Fitting a nanobody to a single-stranded DNA-binding protein

How does a binder grip a surface that is partly oily and partly polar? This site on a single-stranded DNA-binding protein from a Bacillota bacterium combines aromatic and aliphatic groups on strands, a loop with charged residues, and a helix bearing asparagines and glutamates. Covering nonpolar groups releases water, usually favorably, but a polar group that loses its water needs a new partner.

The target sequence is: MNINNITIAGRLTNDPELTFIGDKGTPKATFKLAVNRIGTDKTDFVPVEVFGNQAENCEKYLVKGQVAGVTGSLRIDSWQKDGNWNSRTYVVASSVQFGNKPNGKQEETRDEEPETVPF

The starting nanobody sequence is: DVQLVESGGGLVQPGGSLRLSCAASGDTSIISVYGWYRQAPGKQRELVATIGRSGSTGYADSVKGRFTISRDNAKNTVYLQMNSLRPEDTAVYYCNAANFRGPGDPIDYWGQGTLVTVSS

The predicted pose of the binder on its target:
């Protein structure tokens, strides 16, 4: 049995960063989601990676403080550096839904309203 | 399908400049990333520069500050401005157009290449 699925929603803590990685120049967008724990004041900051066409859309349309929904897979990378184990836990998105922009916080007016995910 | 035709290659002295052009035709609306690659004789093809739909760019370390990728959407053409050319930049330069639907390998298209020779 192989089940690996994550569905989360929250607000971006930063504008997405777009880079082009690997020998094929694959677009990769990175950001973190602030996901509140139900019934607490605690927040989980979940790193999210998005690849390909969706990565470009995330960089173009998402901003810090905006709500987004992410469906994807949990990834844990582990490696040794100087004899010490390191790990990074993040979500590789299969889809991203764009939610509400931050309330009354935009100092820079966008020329157009954010739309539903264009995919 | 997408067709790519490169032009602008040639012989240039070290320190010189060239501007490569890549004219794209066909169903270009599906392309998310254009790139320039190069392959020197006996070596593996390497990525030189990329440009996405939003205009965001990426460069190999070996060409940062010397090469500039750009695009003209009206002409459906991608350019590589190459300044301060060195003998190690000698290669066949290929234009690539790619559609990245996910983290896997892209569906991509290649031009036939244009030769750049940097020699005194």
């Amino acid at each position: 049995m192989n089940i690996n699925n994550i569905t989360i929603a929250g607000r971006l803590t930063n504008d997405p960063e777009l880079t082009f990685i690997g020998d094929k120049g694959t677009p990769k967008a990175t950001f973190k989601l602030a996901v509140n724990r139900i019934g607490t004041d605690k927040t989980d900051f979940v790193p999210v990676e998005v690849f390909g066409n969706q990565a470009e859309n995330c960089e173009k349309y998402l901003v810090k403080g905006q709500v987004a929904g992410v469906t994807g897979s949990l990834r844990i990378d582990s490696w040794q550096k100087d004899g010490n184990w390191n790990s990074r836990t993040y979500v590789v998105a299969s889809s991203v839904q764009f939610g509400n922009k931050p309330n009354g916080k935009q100092e820079e007016t966008r020329d157009e309203e954010p739309e539903t995910v264009p995919f | 399908d997408v067709q790519l035709v490169e032009s602008g290659g040639g012989l240039v002295q070290p320190g010189g400049s060239l501007r490569l052009s890549c004219a794209a035709s066909g169903d270009t609306s599906i392309i998310s990333v254009y790139g320039w690659y190069r392959q020197a004789p006996g070596k593996q093809r390497e990525l030189v520069a990329t440009i996405g739909r939003s205009g965001s760019t990426g460069y190999a370390d070996s060409v940062k500050g010397r090469f500039t990728i750009s695009r003209d959407n009206a002409k459906n053409t991608v350019y590589l401005q190459m300044n301060s050319l060195r003998p190690e930049d000698t290669a066949v330069y290929y234009c690539n157009a790619a559609n990245f639907r996910g983290p896997g390998d892209p569906i991509d298209y290649w031009g036939q290449g244009t030769l750049v020779t940097v020699s005194s």

All structures here are computer models, and every binding outcome is a prediction drawn from them. Numbering runs sequentially along each chain, without an antibody scheme. Changes are always in the binder, whose variable loops are CDR1, CDR2 and CDR3. Each mutant is made from and compared with the parent, the best design so far.

We begin in CDR3, with methionine in place of Phe100 and aspartate in place of Gly102. Phe100 rests against the target's Lys24, Thr26, Pro27 and Gly52 and forms a backbone hydrogen bond with its Asn53, while Gly102 only grazes target Gly52. In this mutant the predicted interaction is roughly preserved, and the parent stays. Methionine keeps those contacts except Lys24, and aspartate finds no steady partner. Binder Pro103 now meets target Gly52, while Asn99 loses its bond to target Asn53. A flexible hydrophobic chain can apparently stand in for the ring.

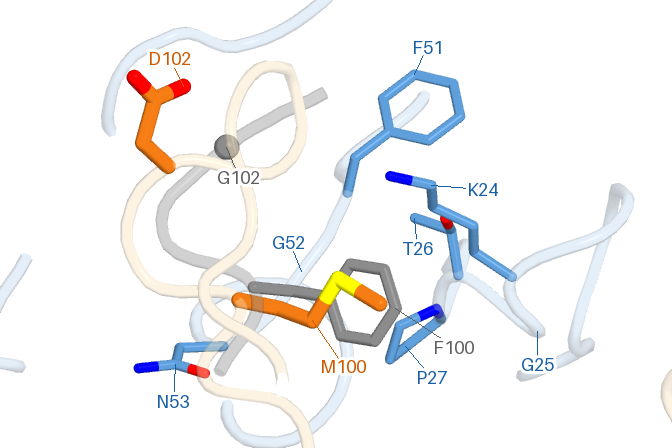
Met100 and Asp102 near target Thr26, Pro27, Gly52 and Asn53, with old side chains gray, new ones orange and target residues blue. Here and below, any dashes link polar atoms that lie close in one sampled model; the text follows the consensus of the predictions, so the two can differ.

Now put tyrosine in place of Ser32, a CDR1 residue hydrogen-bonded to target Asn53, and histidine in place of Phe100. The binder is expected to engage the target less readily, so neither change is kept. No reliable binding geometry emerges. Tyrosine may crowd the helix, or histidine may be too polar for the phenylalanine's niche.

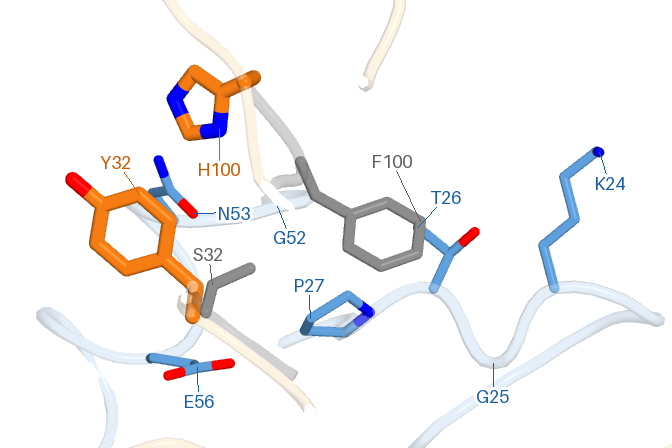
Tyr32 and His100, overlaid on the parent's pose, near target Pro27, Asn53 and Glu56.

Next comes lysine in place of both Thr50 and Pro103. Thr50, in CDR2, lies against target Phe20, and Pro103 brushes target Phe51. The models suggest that this mutant binds more strongly, and it becomes the parent. Lys50 touches target Phe20 and Gly25 and hydrogen-bonds to the Lys24 backbone. Lys103 leans on target Phe51, despite the like charge of target Arg75 nearby. Binder Ser32 gains a bond to target Glu56, while Ser56 leaves target Phe20. Lysine's long hydrocarbon stem may help at either position, but we cannot divide the credit.

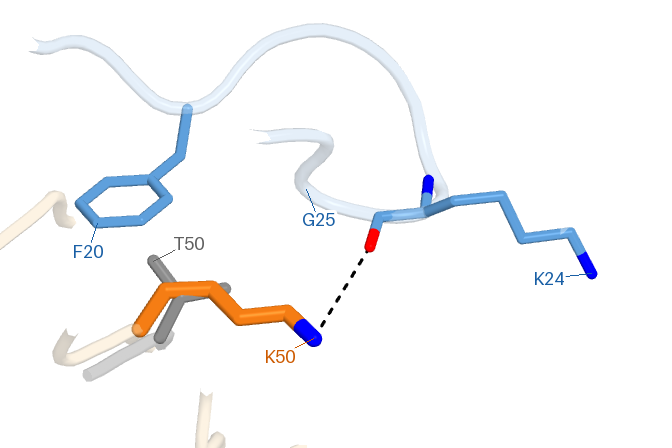
Lysine in place of Thr50, beside target Phe20, Lys24 and Gly25.

Consider isoleucine in place of Val33, a CDR1 residue nestled against target Phe20 and Pro27. Owing to this change, the complex is predicted to weaken, and valine stays. Isoleucine keeps both contacts and also reaches target Glu56. Its extra carbon may crowd a snug space or keep water from the carboxylate, so added contact need not be useful contact.

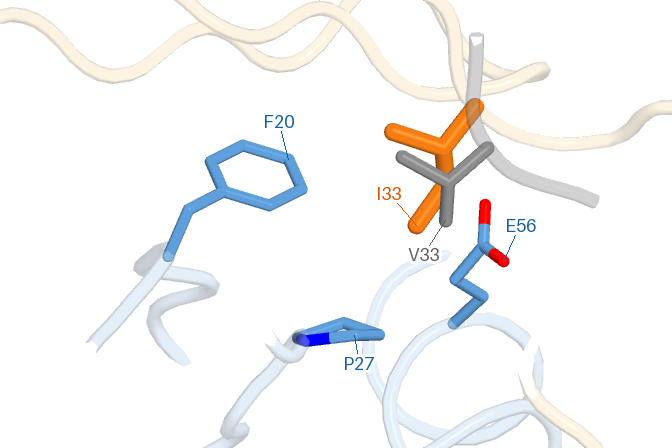
Isoleucine in place of Val33, with target Phe20, Pro27 and Glu56.

Returning to CDR3, take tryptophan in place of Phe100, in its niche by target Thr26 and Pro27, and asparagine in place of Gly104, which has no steady contact. The computed interaction is weakened, and both changes are dropped. The complex cannot be modeled with confidence. The larger ring may not fit, or the loop may need glycine's backbone freedom.

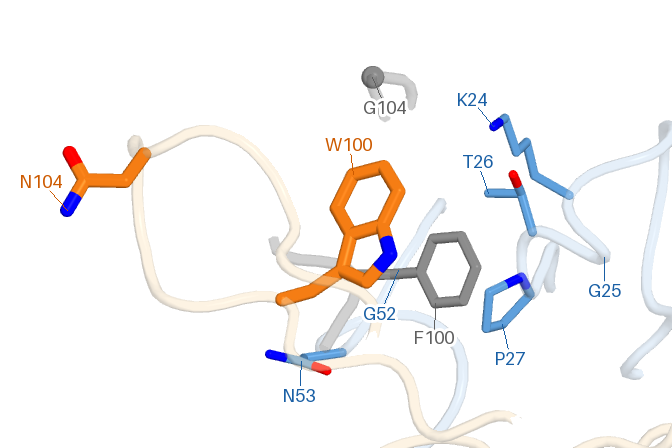
Trp100 and Asn104, overlaid on the parent's pose, near target Lys24, Thr26, Pro27 and Gly52.

Another mutant has methionine in place of Thr57, a CDR2 residue that skims target Phe20, and asparagine in place of Phe100. It is predicted to bind far less readily and is set aside. No dependable pose is found. A small amide is probably a poor substitute for a ring covering nonpolar surface, although the methionine could also be responsible.

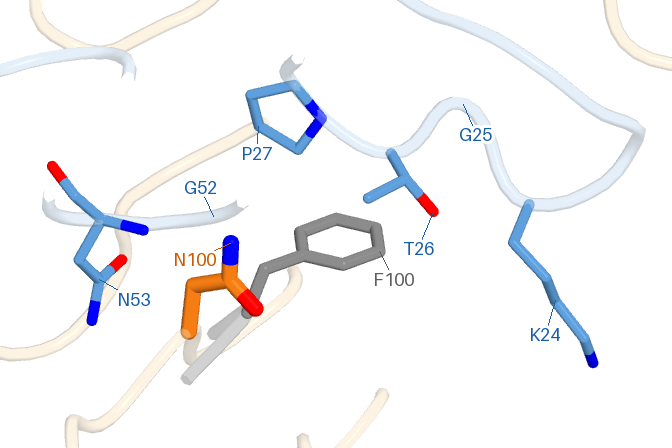
Asparagine in place of Phe100, overlaid on the parent's pose, near target Thr26, Pro27 and Gly52.

Now try only tryptophan in place of Thr57, at the fringe of target Phe20. It seems from the calculation that this mutant binds much less strongly than the parent, which remains. It has no trustworthy pose, and the slight original contact does not explain so large a loss. Threonine, branched at its beta carbon, favors extended backbone and may help shape CDR2.

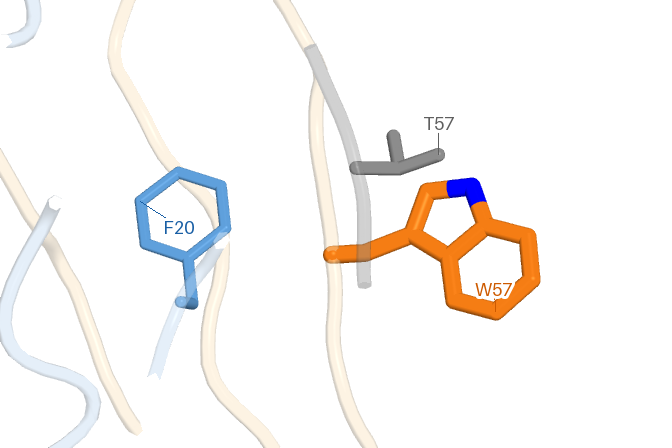
Tryptophan in place of Thr57, with target Phe20.

Alanine in place of Phe100 trims to a methyl group the side chain lying between the target's Lys24 loop and Gly52. With this change the modeled complex weakens greatly, so phenylalanine is retained. No convincing arrangement is found. Alanine could still make backbone hydrogen bonds, so the loss points to the ring's hydrophobic bulk, consistent with the tolerance of methionine.

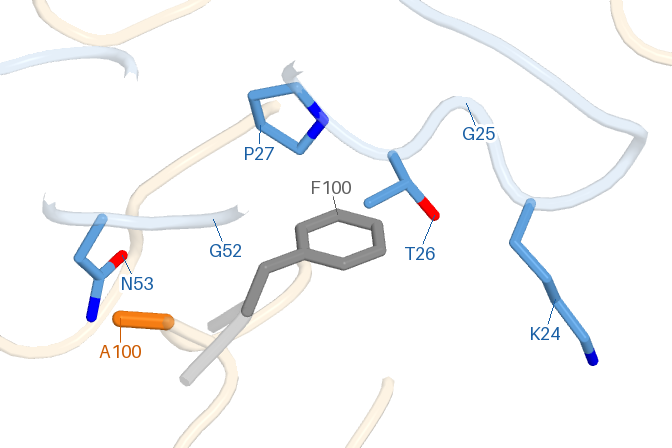
Alanine in place of Phe100, overlaid on the parent's pose, near target Lys24, Thr26, Pro27 and Gly52.

Take aspartate in place of Ser32, which in this parent hydrogen-bonds to target Asn53 and Glu56. The predicted interaction is greatly weakened, and the mutant is discarded. Its placement is uncertain, but the chemistry suggests a reason: a hydroxyl that can donate a hydrogen bond to glutamate has become a negative charge that repels it.

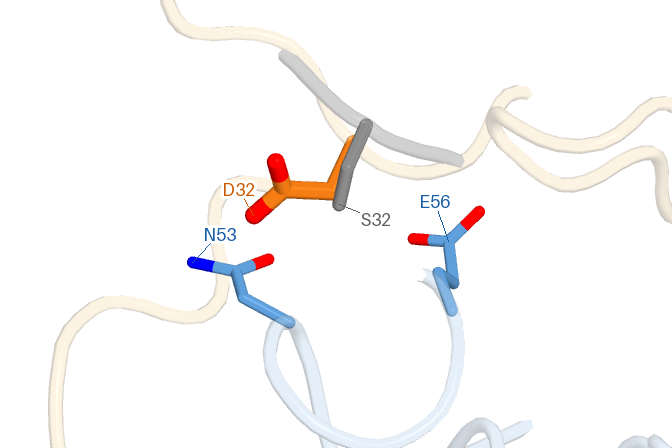
Aspartate in place of Ser32, overlaid on the parent's pose, near target Asn53 and Glu56.

Next is proline in place of Lys50, which touches target Phe20 and Gly25 and bonds to the Lys24 backbone. The binder is now expected to bind far more readily, and this mutant becomes the parent. Proline contacts only Phe20, and binder Ser56 returns to that ring. Contacts alone do not explain the size of the gain. Compact, nonpolar proline may suit the aromatic face and stiffen the backbone, while avoiding the cost of stripping water from lysine's charge.

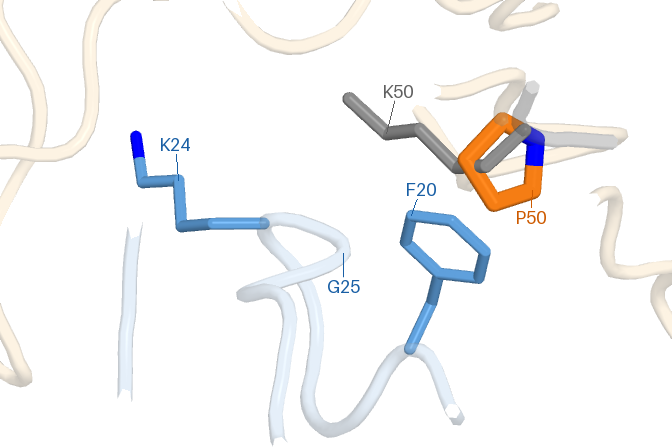
Proline in place of Lys50, beside target Phe20, Lys24 and Gly25.

Farther along CDR2, put alanine in place of Gly58, which makes glancing contact with target Phe20. The models indicate that this mutant binds about as strongly as the parent, and it is not adopted. The new methyl group does settle against Phe20, but perhaps covers too little surface to matter.

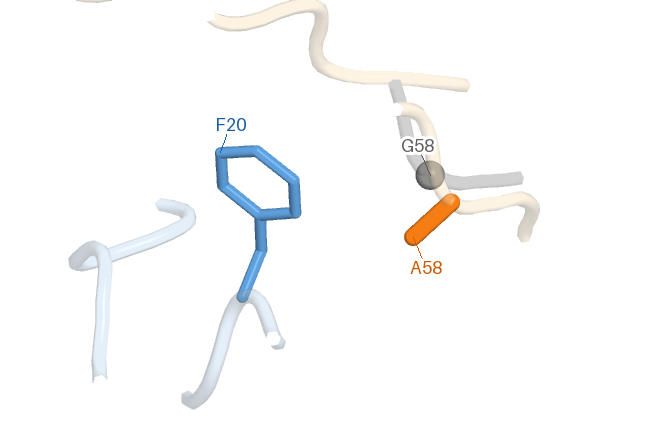
Alanine in place of Gly58, with target Phe20.

Now combine threonine in place of Ser32 with tyrosine in place of Asn99, in CDR3. Both old residues hydrogen-bond to target Asn53. With these changes the predicted complex holds much as before, and the parent stays. Threonine rests on target Glu56, and tyrosine has no steady contact. Binder Phe100 loses one backbone bond to target Asn53, but binder Arg53 gains a bond to that asparagine, which may compensate.

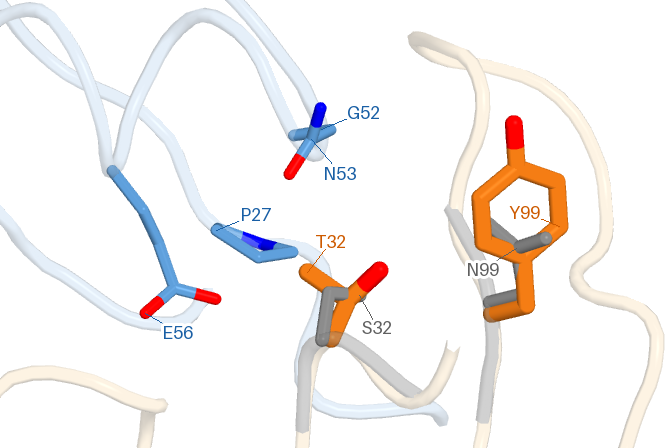
Thr32 and Tyr99 near target Pro27, Gly52, Asn53 and Glu56.

The next mutant has isoleucine in place of Ser32, again bonded to target Asn53, and alanine in place of Gly102, which brushes target Thr26, Phe51 and Gly52. The computed interaction is about the same, so neither is carried forward. Isoleucine lies against target Asn53 and Glu56, while alanine makes no lasting contact. Binder Arg53 gains a salt bridge to target Glu56 and a hydrogen bond to Asn57, but approaches the target's positive Lys60, and binder Lys103 leaves target Phe51. Gains and losses plausibly cancel.

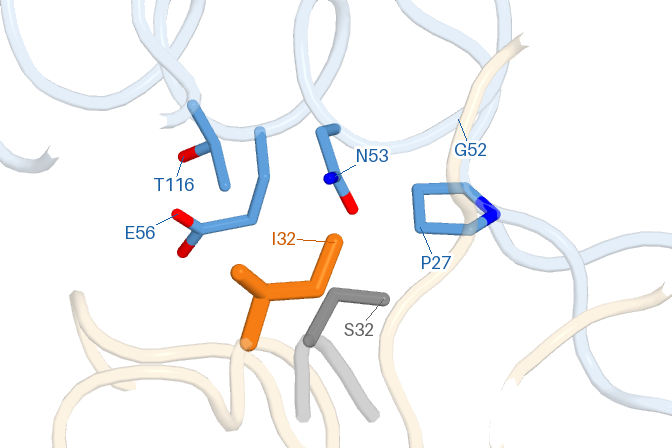
Isoleucine in place of Ser32, near target Pro27, Gly52, Asn53 and Glu56.

Consider tyrosine in place of Thr57, at the edge of target Phe20, with glutamine in place of Asn99, a partner of target Asn53. This binder is predicted to bind far less readily and is not kept. Tyrosine still only skims Phe20, and glutamine has no steady partner. Binder Ser32 and Phe100 each lose a bond to target Asn53, while Arg53 gains one. A similar exchange was tolerated earlier, and tryptophan at 57 was not, so suspicion falls on the tyrosine, without proof.

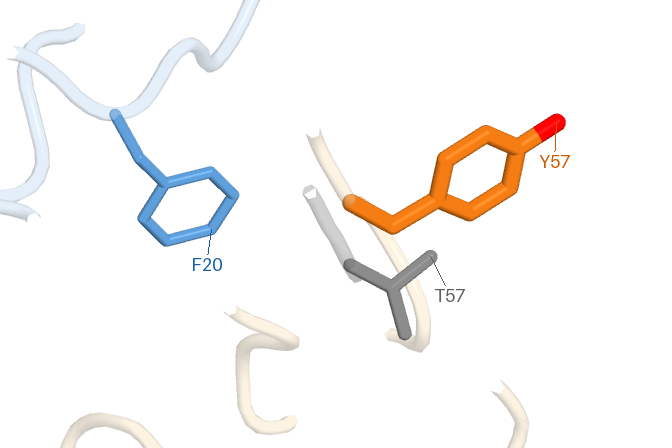
Tyrosine in place of Thr57, with target Phe20.

Now pair threonine in place of Ser56, which lies against target Phe20, with tyrosine in place of Asn99, bonded to target Asn53. The calculation suggests stronger binding, and this mutant becomes the parent. Thr56 touches target Leu18 as well as Phe20 and hydrogen-bonds to Glu59, while Tyr99 lies against target Asn53. Binder Arg53 gains a bond to Asn53 as Ser32 and Phe100 each give one up, and Phe100 reaches target Gly25. Threonine offers a methyl to the strand and a hydroxyl to the helix, a plausible advantage, though neither change is tested alone.

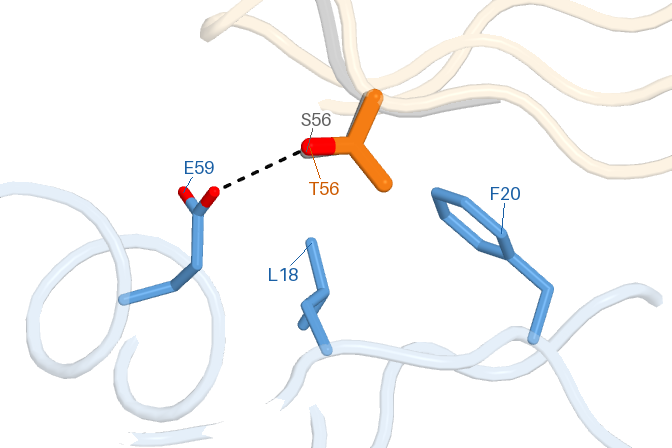
Threonine in place of Ser56, with target Leu18, Phe20 and Glu59.

Take lysine in place of the binder's Gly52, a CDR2 residue just touching target Phe20 and Glu56, and methionine in place of Lys103, which sits on target Phe51 near Arg75. Owing to these changes, the complex is expected to weaken greatly, and the parent remains. No credible pose results. There may be no room for a long side chain at 52, although the loss of Lys103 could contribute.

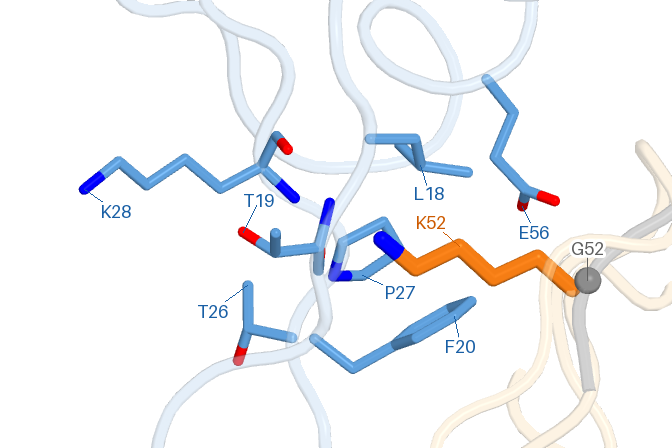
Lysine in place of binder Gly52, overlaid on the parent's pose, near target Phe20, Pro27 and Glu56.

In CDR3, put tryptophan in place of Pro106, which rests on target Lys24. The predicted interaction is weakened, so proline stays. Tryptophan still touches Lys24, and binder Asp108 gains a salt bridge to it, but Phe100 loses contact with target Gly25. Proline may hold the loop in a useful shape, and an exposed salt bridge often repays little.

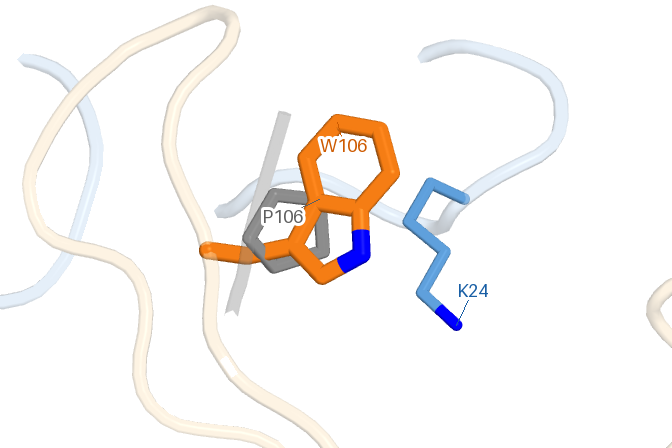
Tryptophan in place of Pro106, with target Lys24.

The best design overall carries Pro50, Thr56, Tyr99 and Lys103. It is predicted to bind far better than the starting nanobody, with a confidently modeled interface.

Its sequence is: DVQLVESGGGLVQPGGSLRLSCAASGDTSIISVYGWYRQAPGKQRELVAPIGRSGTTGYADSVKGRFTISRDNAKNTVYLQMNSLRPEDTAVYYCNAAYFRGKGDPIDYWGQGTLVTVSS

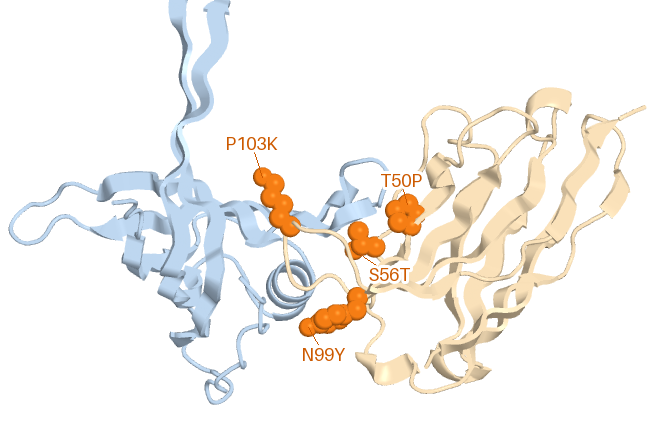
The whole final complex, with the target pale blue, the binder pale orange and side chains that differ from the start as orange spheres.

What does this target want? The predictions favor a sizable hydrophobic side chain at binder position 100, with phenylalanine covering the target's Lys24 to Pro27 and Gly52 and its backbone bonded to Asn53. They favor compact residues around target Phe20: Val33, Pro50 and Thr56, whose hydroxyl also serves target Glu59. Binder Arg53 and Ser54 supply hydrogen bonds to the helix, and framework Tyr37 one to the target's Lys24 backbone, though none of these is varied. At the edges, Tyr99, Lys103 and Pro106 rest on target Asn53, Phe51 and Lys24, respectively.

The predictions disfavor negative charge at 32, extra bulk at 33, large side chains at 57, alanine at 100 and tryptophan at 106. Less certainly, because those changes come in pairs, they disfavor polar residues or tryptophan at 100 and a long side chain at 52. Overall, they favor a close nonpolar fit bordered by hydrogen bonds over simply adding contacts.